Antibody Fv mutants against a DUF4242 domain-containing protein

The target was a DUF4242 domain-containing protein from Actinomycetes.

Target sequence: MPRMVITHDVVEIERWLKGKDERAAALGAVGSDVTDFVAADGSTRIAVSATIHDRAALQALIDAPPPEVLAQMESHGVVPPLTVYVEQ

Starting Fv, numbered sequentially along each chain: VH: QVQLVQSGAEVKKPGASVKVSCKASGYTFTMYWMNWVRQAPRQGLEWMGMIDPYNGDTRYAQKFKDRVTMTRDTSTSTVYMELSSLRSEDTAVYYCARKYGHLISLDYSDYWGQGTLVTVSS VL: DIVMTQTPLSLSVTPGQPASISCRSSESLENFFDSNDLYWYLHKPGQPPQLLIYLASNRASGVPDRFSGSGSGTDFTLKISRVEAEDVGVYYCMQSITGRPTFGGGTKVEIK

Predicted complex (target, then binder):
């Protein structure tokens, strides 16, 4: 199963990091082994890596998120758009 | 409820500029990019570009990139589209439309403004 | 830019009968997620466009189940199983695979 990296901006790094458990739970429906990364340069860019079990379900989660996931994204300070990289 | 309310109709002469506003309400303004789409009389829909209301980043259709400027004001939850060097073929209804998809490449619009007629005539 | 070609340009349909609209793209719309970046809109006179179908086959919220989308790659179809008077308007397909959307030329649907 491919590993994927999702990148985007956030309003504030500390706010986003506090959402780790909620993010892992939301991604648990489509993947596993969720790991958070922050930019080493001190910017507000972030990355999340995960092993994705279902590509179409991941796209649906990003592009047609349920209301509770939308609320989590806002609460964590997520700034769309999201970019997805896939292990080759 | 999500609403996009646009400024009123405008009549302009060739060579002028027009600036159309689109005021958003009923959702978190900075979470969704805003598209601009137009339709000339007896023509199809034409995408012009989009703006990220959070930081002001833009992406423009190649046809318009030298004449269009999109901006926003987060304090009023309003986006603007300005088209310069107007020609008669720019006569169209101009729509703002909220981008729903959160991937930049996967763009579709779920809520649309009412449209603004811009007429360019001598 | 990706060219979107719709056929037919217009349809005149007896109420209650099916309608079918074709859309062909100049390049594949299949994305990395094994989906297709193809969308269908209905534009009624005096109203803004309304999203009907996203990602080729998914109905948008509030869209009746008589509308269905299908296809993949470069060839796509919108079907209306039983056309009703409220379905009159111009139907557009749209692609967004590169984040630079382009629309088809439109198909006008009328009741005869």
């Amino acid at each position: 199963m491919p590993r994927m990296v999702i990148t985007h901006d956030v309003v504030e790094i500390e706010r986003w990091l506090k959402g780790k458990d909620e993010r892992a739970a939301a991604l648990g429906a489509v993947g596993s082994d969720v790991t958070d990364f922050v930019a080493a340069d001190g910017s507000t860019r972030i990355a999340v890596s995960a092993t994705i079990h279902d590509r179409a379900a991941l796209q649906a989660l990003i592009d047609a998120p349920p209301p509770e996931v939308l609320a989590q994204m806002e609460s964590h300070g997520v700034v769309p758009p999201l970019t997805v990289y896939v292990e080759q | 409820q999500v609403q996009l309310v646009q400024s009123g109709a405008e009549v302009k002469k060739p060579g002028a500029s027009v600036k159309v506003s689109c005021k958003a309400s009923g959702y978190t303004f900075t979470m969704y990019w805003m598209n601009w789409v137009r339709q000339a009389p007896r023509q199809g829909l034409e995408w012009m570009g989009m703006i990220d209301p959070y930081n002001g980043d833009t992406r423009y259709a190649q046809k318009f990139k030298d004449r269009v400027t999109m901006t926003r004001d987060t304090s009023t939850s309003t986006v603007y589209m300005e088209l310069s060097s107007l020609r008669s073929e720019d006569t169209a209804v101009y729509y703002c439309a909220r981008k729903y998809g959160h991937l930049i490449s996967l763009d579709y619009s779920d809520y649309w403004g009412q449209g603004t007629l811009v007429t360019v005539s001598s | 830019d990706i060219v979107m070609t719709q056929t037919p340009l217009s349809l005149s349909v007896t109420p209650g009968q099916p309608a079918s609209i074709s859309c062909r793209s100049s390049e594949s719309l299949e994305n990395f997620f094994d989906s297709n970046d193809l969308y269908w809109y209905l534009h009624k006179p005096g109203q803004p466009p309304q999203l009907l179908i996203y990602l080729a086959s998914n109905r948008a919220s509030g869209v009746p189940d008589r509308f269905s989308g299908s296809g993949s790659g470069t060839d796509f179809t919108l079907k209306i199983s039983r056309v009703e008077a409220e379905d009159v308007g111009v139907y557009y397909c749209m692609q967004s695979i590169t984040g630079r959307p382009t629309f088809g030329g439109g198909t006008k649907v009328e009741i005869k």

All structures were computer models, and all effects on binding were predicted from them rather than measured.

1. VL F33S scored far below the starting design, which remained the working design. In CDR-L1, Phe33 had lain against the target's Arg55, Gln59 and Val84. With serine the Fv could not be placed reliably, suggesting that the ring served as an anchor.

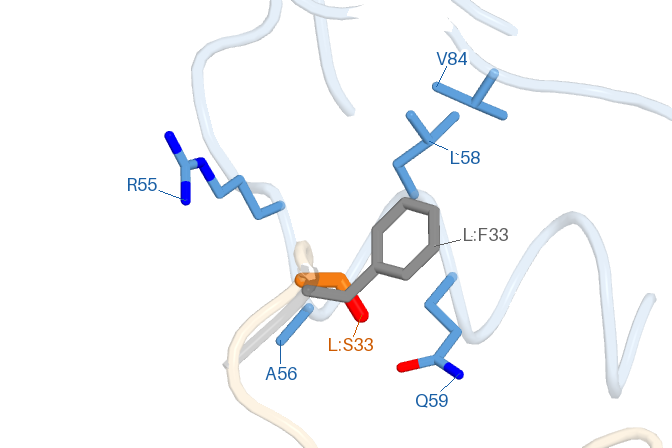
VL F33S, overlaid on the earlier pose near target Arg55, Gln59 and Val84, with the old side chain gray, the new one orange and target residues blue. Each close-up shows one of several predicted models, with close polar atoms joined by dashes; the text follows the consensus of the predictions, so the two can differ.

2. VH H102L/L106G, in CDR-H3, scored above the start and became the working design. Leu102 kept histidine's packing against target Ile62, Met73 and Pro80 and extended it to Pro65 and Leu82, a nonpolar surface that plausibly suited leucine. Its backbone gained a hydrogen bond to target Ile62, although VH positions 102 and 103 lost theirs to Asp63. Gly106 gave up contact with target Gln59 and Asp63, while VH Tyr100 reached target Leu70 and bonded to the Pro65 backbone. Neither mutation could be credited alone.

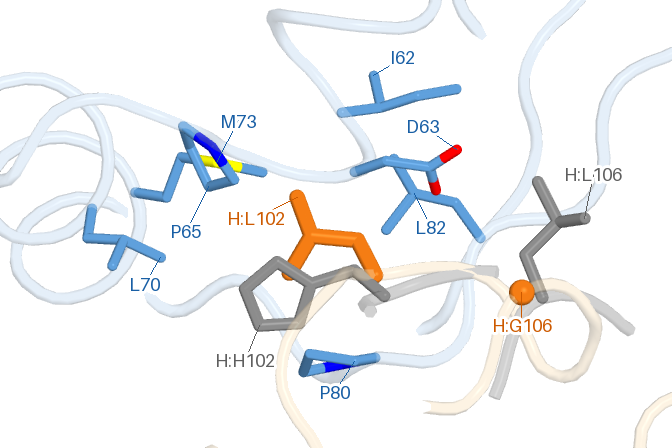
VH H102L/L106G with target Ile62, Asp63, Pro65, Met73, Pro80 and Leu82.

3. With VH G101D, the score fell far below the working design's. Gly101 had only grazed target Ile62 and Asp63, and the mutant had no dependable binding orientation. There may have been little room for a side chain, or the loop may have needed glycine's backbone freedom.

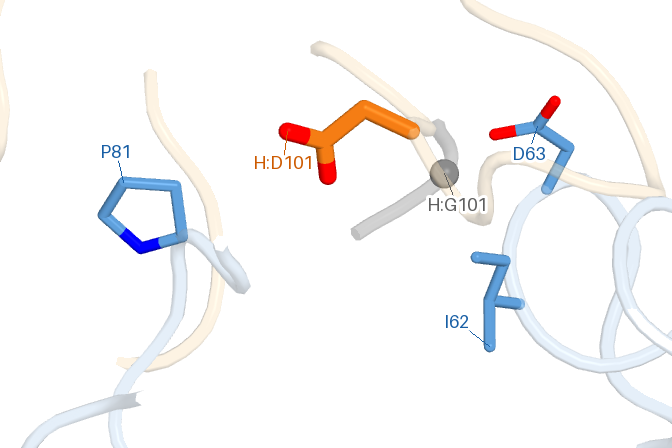
VH G101D, overlaid on the earlier pose near target Ile62, Asp63 and Pro81.

4. VH L103T scored far above the working design and was carried forward. Threonine retained leucine's contacts with target Ile62 and Leu82, and also engaged Asp63 through packing and both side-chain and backbone hydrogen bonds. Its methyl and hydroxyl seemed well matched to a greasy patch bordering a carboxylate. Further hydrogen bonds joined VH Leu102 to target Asp63, VL Asn31 to target Gln59, and the VL Phe33 backbone to target Ala56.

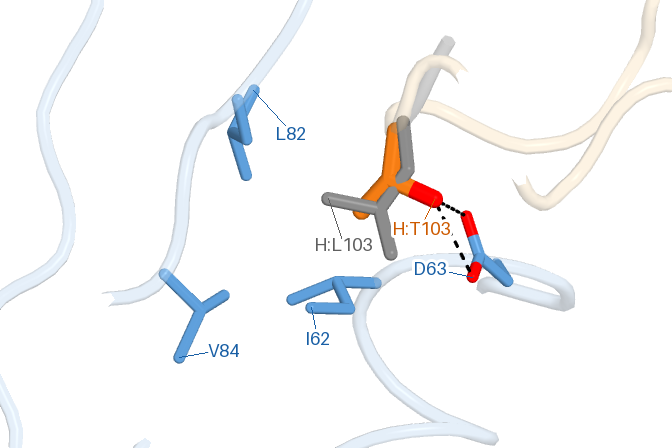
VH L103T beside target Ile62, Asp63, Leu82 and Val84.

5. The double mutant VH T103L/Y108V came in below the working design. Restoring leucine removed position 103's hydrogen bonds to target Asp63, and Val108 scarcely reached that residue, whose backbone tyrosine had bonded. VL Tyr39 picked up a bond to target Asp63, but VL Asp37 brought a like charge close. The reversion could have accounted for the decline, leaving valine's effect unresolved.

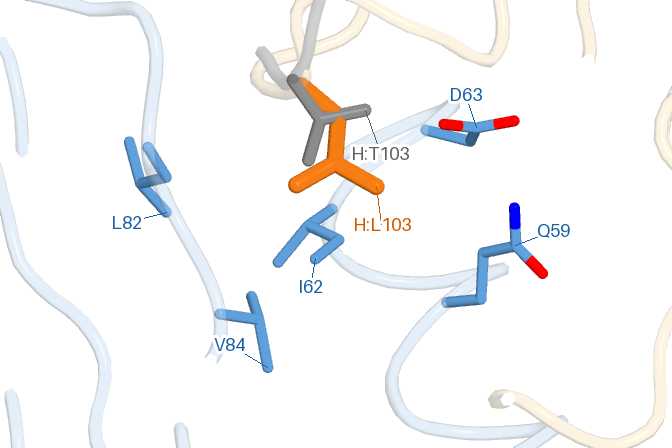
VH T103L with target Gln59, Ile62, Asp63 and Leu82.

6. VH D52N, in CDR-H2, scored above the working design and was kept. Aspartate had merely brushed target Pro80, whereas asparagine hydrogen-bonded to its backbone. The likely reason was that an amide can donate a hydrogen bond to a carbonyl and a carboxylate cannot.

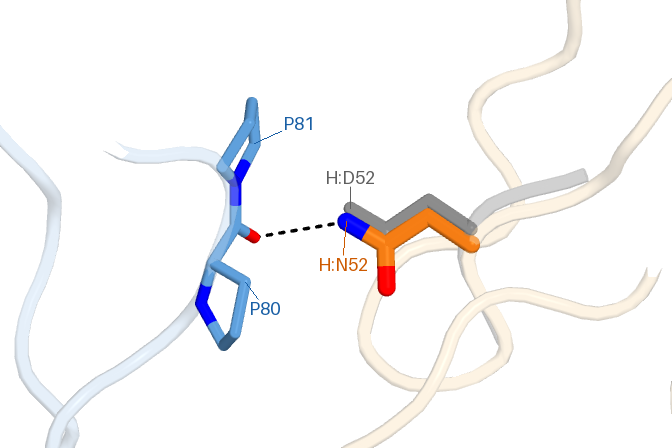
VH D52N next to target Pro80 and Pro81.

7. Combining VH G101Q with VL F33D put the score far below the working design's, and no trustworthy complex emerged. VL Phe33 had covered target Arg55, Leu58, Gln59 and Val84, a partly nonpolar surface probably ill suited to aspartate. Both positions had already proved sensitive individually, so either mutation might have sufficed.

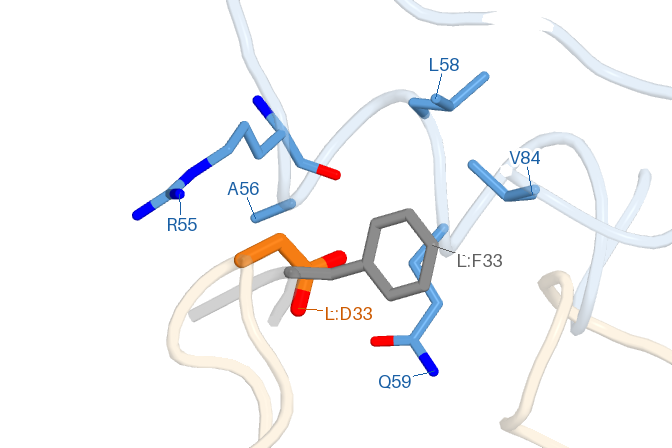
VL F33D, overlaid on the earlier pose near target Arg55, Leu58, Gln59 and Val84.

8. VL F33N scored far below the working design. Asparagine still touched target Arg55 and Gln59, even hydrogen-bonding to the latter, but lost Leu58, Val84 and the backbone bond to Ala56. A polar contact apparently could not replace burial of the ring.

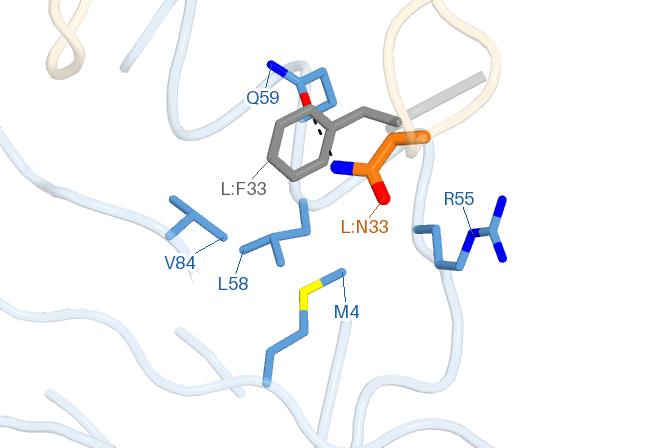
VL F33N among target Arg55, Leu58, Gln59 and Val84.

9. The mutant pairing VH Y108H with VL L55N landed far below the working design. VH His108 preserved the hydrogen bond to the target's Asp63 backbone but not tyrosine's packing, and VL Asn55, in CDR-L2, largely withdrew from target Gln59. Both side chains became more polar and covered less of the target, which may have explained their joint cost.

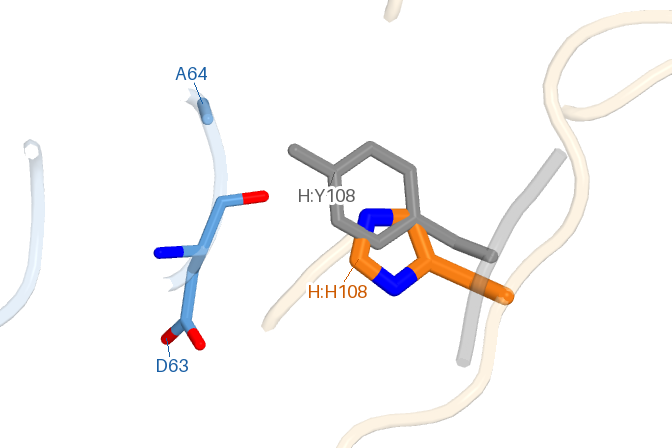
VH Y108H beside target Asp63 and Ala64.

10. For VL N31H, the score was far below the working design's. Histidine hydrogen-bonded to target Gln59 as asparagine had, so the local contacts did not explain the drop. Elsewhere, VL Asp37 approached the like-charged target Asp63, VH Met31 left target Val78, and VH Leu102 lost target Leu70 and its bond to Asp63.

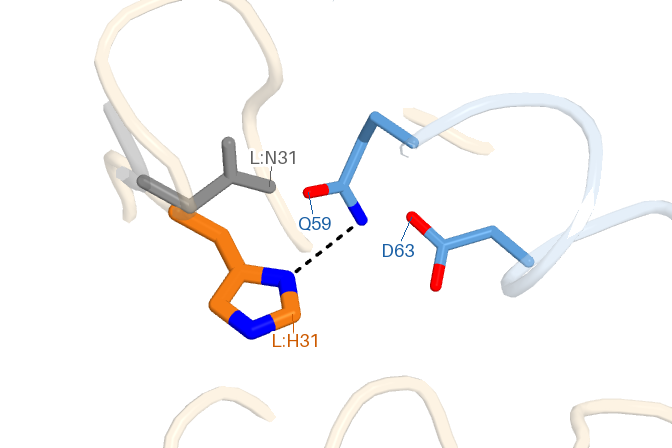
VL N31H near target Gln59 and Asp63.

11. VH G101P together with VL N31D scored far below the working design. VL Asp31 lost the hydrogen bond to target Gln59. VH Pro101 made little contact, and its neighbours Leu102 and Thr103 lost their backbone bonds to target Asp63. Proline may have distorted the loop, though its share was not isolated.

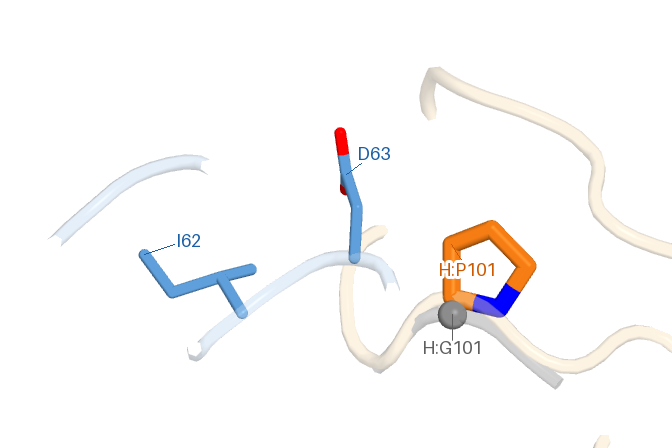
VH G101P with target Ile62 and Asp63.

12. VH G106K dropped the score far below that of the working design. Lysine rested against target Asp63, which glycine had hardly reached, but formed no salt bridge. VH Met31 and Leu102 shed the same contacts as in mutant 10. Perhaps bulk here disturbed the seating of CDR-H3, a reading compatible with the removal of leucine in mutant 2.

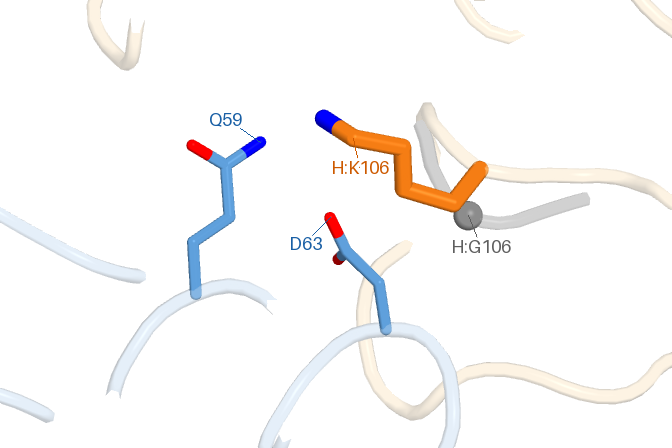
VH G106K next to target Gln59 and Asp63.

13. VH Y100P/L102G scored far below the working design and could not be positioned with confidence. VH Tyr100 had covered target Ala64, Pro65 and Leu70, while VH Leu102 had sat among target Ile62, Pro65, Leu70, Met73, Pro80 and Leu82. The pair presumably stripped out much of the hydrophobic core while altering the loop's backbone preferences.

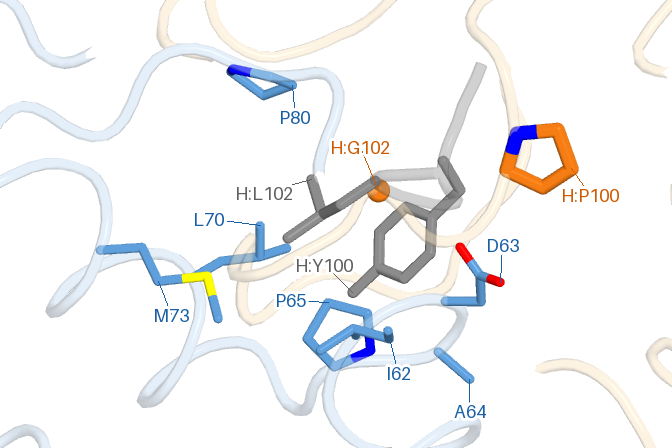
VH Y100P/L102G, overlaid on the earlier pose near target Ile62, Pro65, Leu70, Met73 and Pro80.

14. The score for VH Y54R/L102V lay far below the working design's. In CDR-H2, Arg54 kept target Val79 but lost Val11. VH Val102 maintained backbone bonds to target Ile62 and Leu82 but no longer reached Pro65 or Leu70, and VH Asn52 lost its bond to target Pro80. Poorer nonpolar coverage at either site could have been responsible.

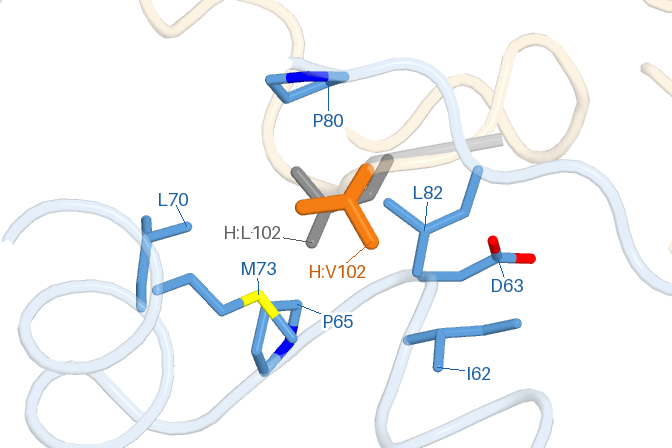
VH L102V among target Ile62, Pro65, Leu70, Met73, Pro80 and Leu82.

15. VH Y54W/L102E also scored far below the working design. Despite its size, VH Trp54 touched only target Val79. VH Glu102 still lay against target Pro80 and Leu82 but gave up packing with Ile62, Pro65, Leu70 and Met73. A carboxylate was probably costly in that hydrophobic site, although tryptophan may have contributed.

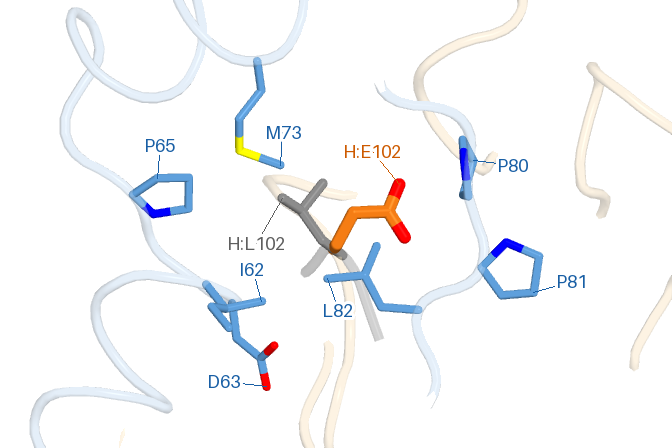
VH L102E with target Ile62, Pro65, Met73, Pro80 and Leu82.

16. VL D34E scored about level with the working design and was not adopted. Both acids formed a salt bridge with target Arg55, and the longer glutamate added some packing. The charge seemed to matter more than the reach.

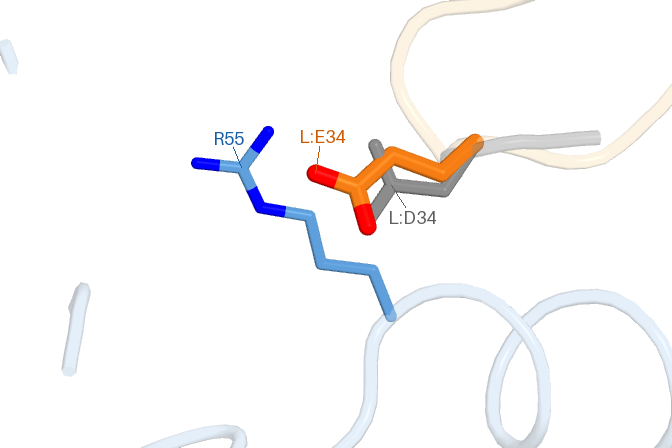
VL D34E beside target Arg55.

17. VH M31V with VL Y54F scored below the working design. In CDR-H1, Met31 had spanned target Met73, Glu74, Val78 and Pro80, whereas valine reached only Glu74. In the VL framework, Phe54 met target Ala64 just as tyrosine had. The shortened VH side chain was the likelier cause, but was not tested alone.

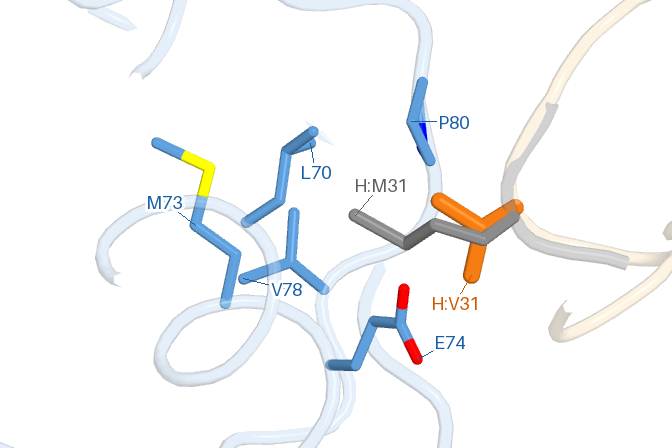
VH M31V near target Met73, Glu74, Val78 and Pro80.

The best design overall was mutant 6, which carried VH D52N/H102L/L103T/L106G and an unchanged VL. It scored far above the start, with a confidently predicted interface.

Final sequence: VH: QVQLVQSGAEVKKPGASVKVSCKASGYTFTMYWMNWVRQAPRQGLEWMGMINPYNGDTRYAQKFKDRVTMTRDTSTSTVYMELSSLRSEDTAVYYCARKYGLTISGDYSDYWGQGTLVTVSS VL: DIVMTQTPLSLSVTPGQPASISCRSSESLENFFDSNDLYWYLHKPGQPPQLLIYLASNRASGVPDRFSGSGSGTDFTLKISRVEAEDVGVYYCMQSITGRPTFGGGTKVEIK

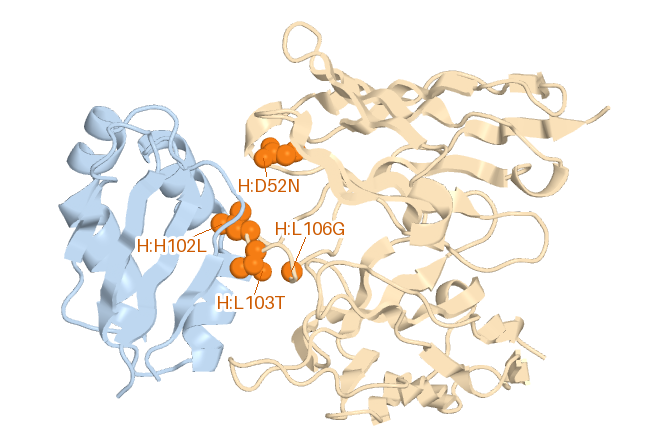
The whole final complex, with the target pale blue, the binder pale orange and the side chains of VH D52N/H102L/L103T/L106G as orange spheres.

The predictions favored a CDR-H3 that combined hydrophobic packing with hydrogen bonds to target Asp63. That meant leucine at VH 102 against the target's Ile62, Met73, Pro80 and Leu82, threonine at VH 103 as a small hydrogen-bond donor, flanking tyrosines at VH 100 and 108, and glycines at VH 101 and 106. Outside that loop, they favored an amide at VH 52 for the target's Pro80 backbone, phenylalanine at VL 33 over target Leu58 and Val84, and asparagine at VL 31 for target Gln59. Either acid served at VL 34, opposite target Arg55.

The predictions most clearly disfavored small polar residues at VL 33, histidine at VL 31, aspartate at VH 101 and lysine at VH 106. With less certainty, because the mutations came in pairs, they also argued against shortening or charging VH Leu102, and against giving up the packing of VH Met31, VH Tyr54 or VL Leu55.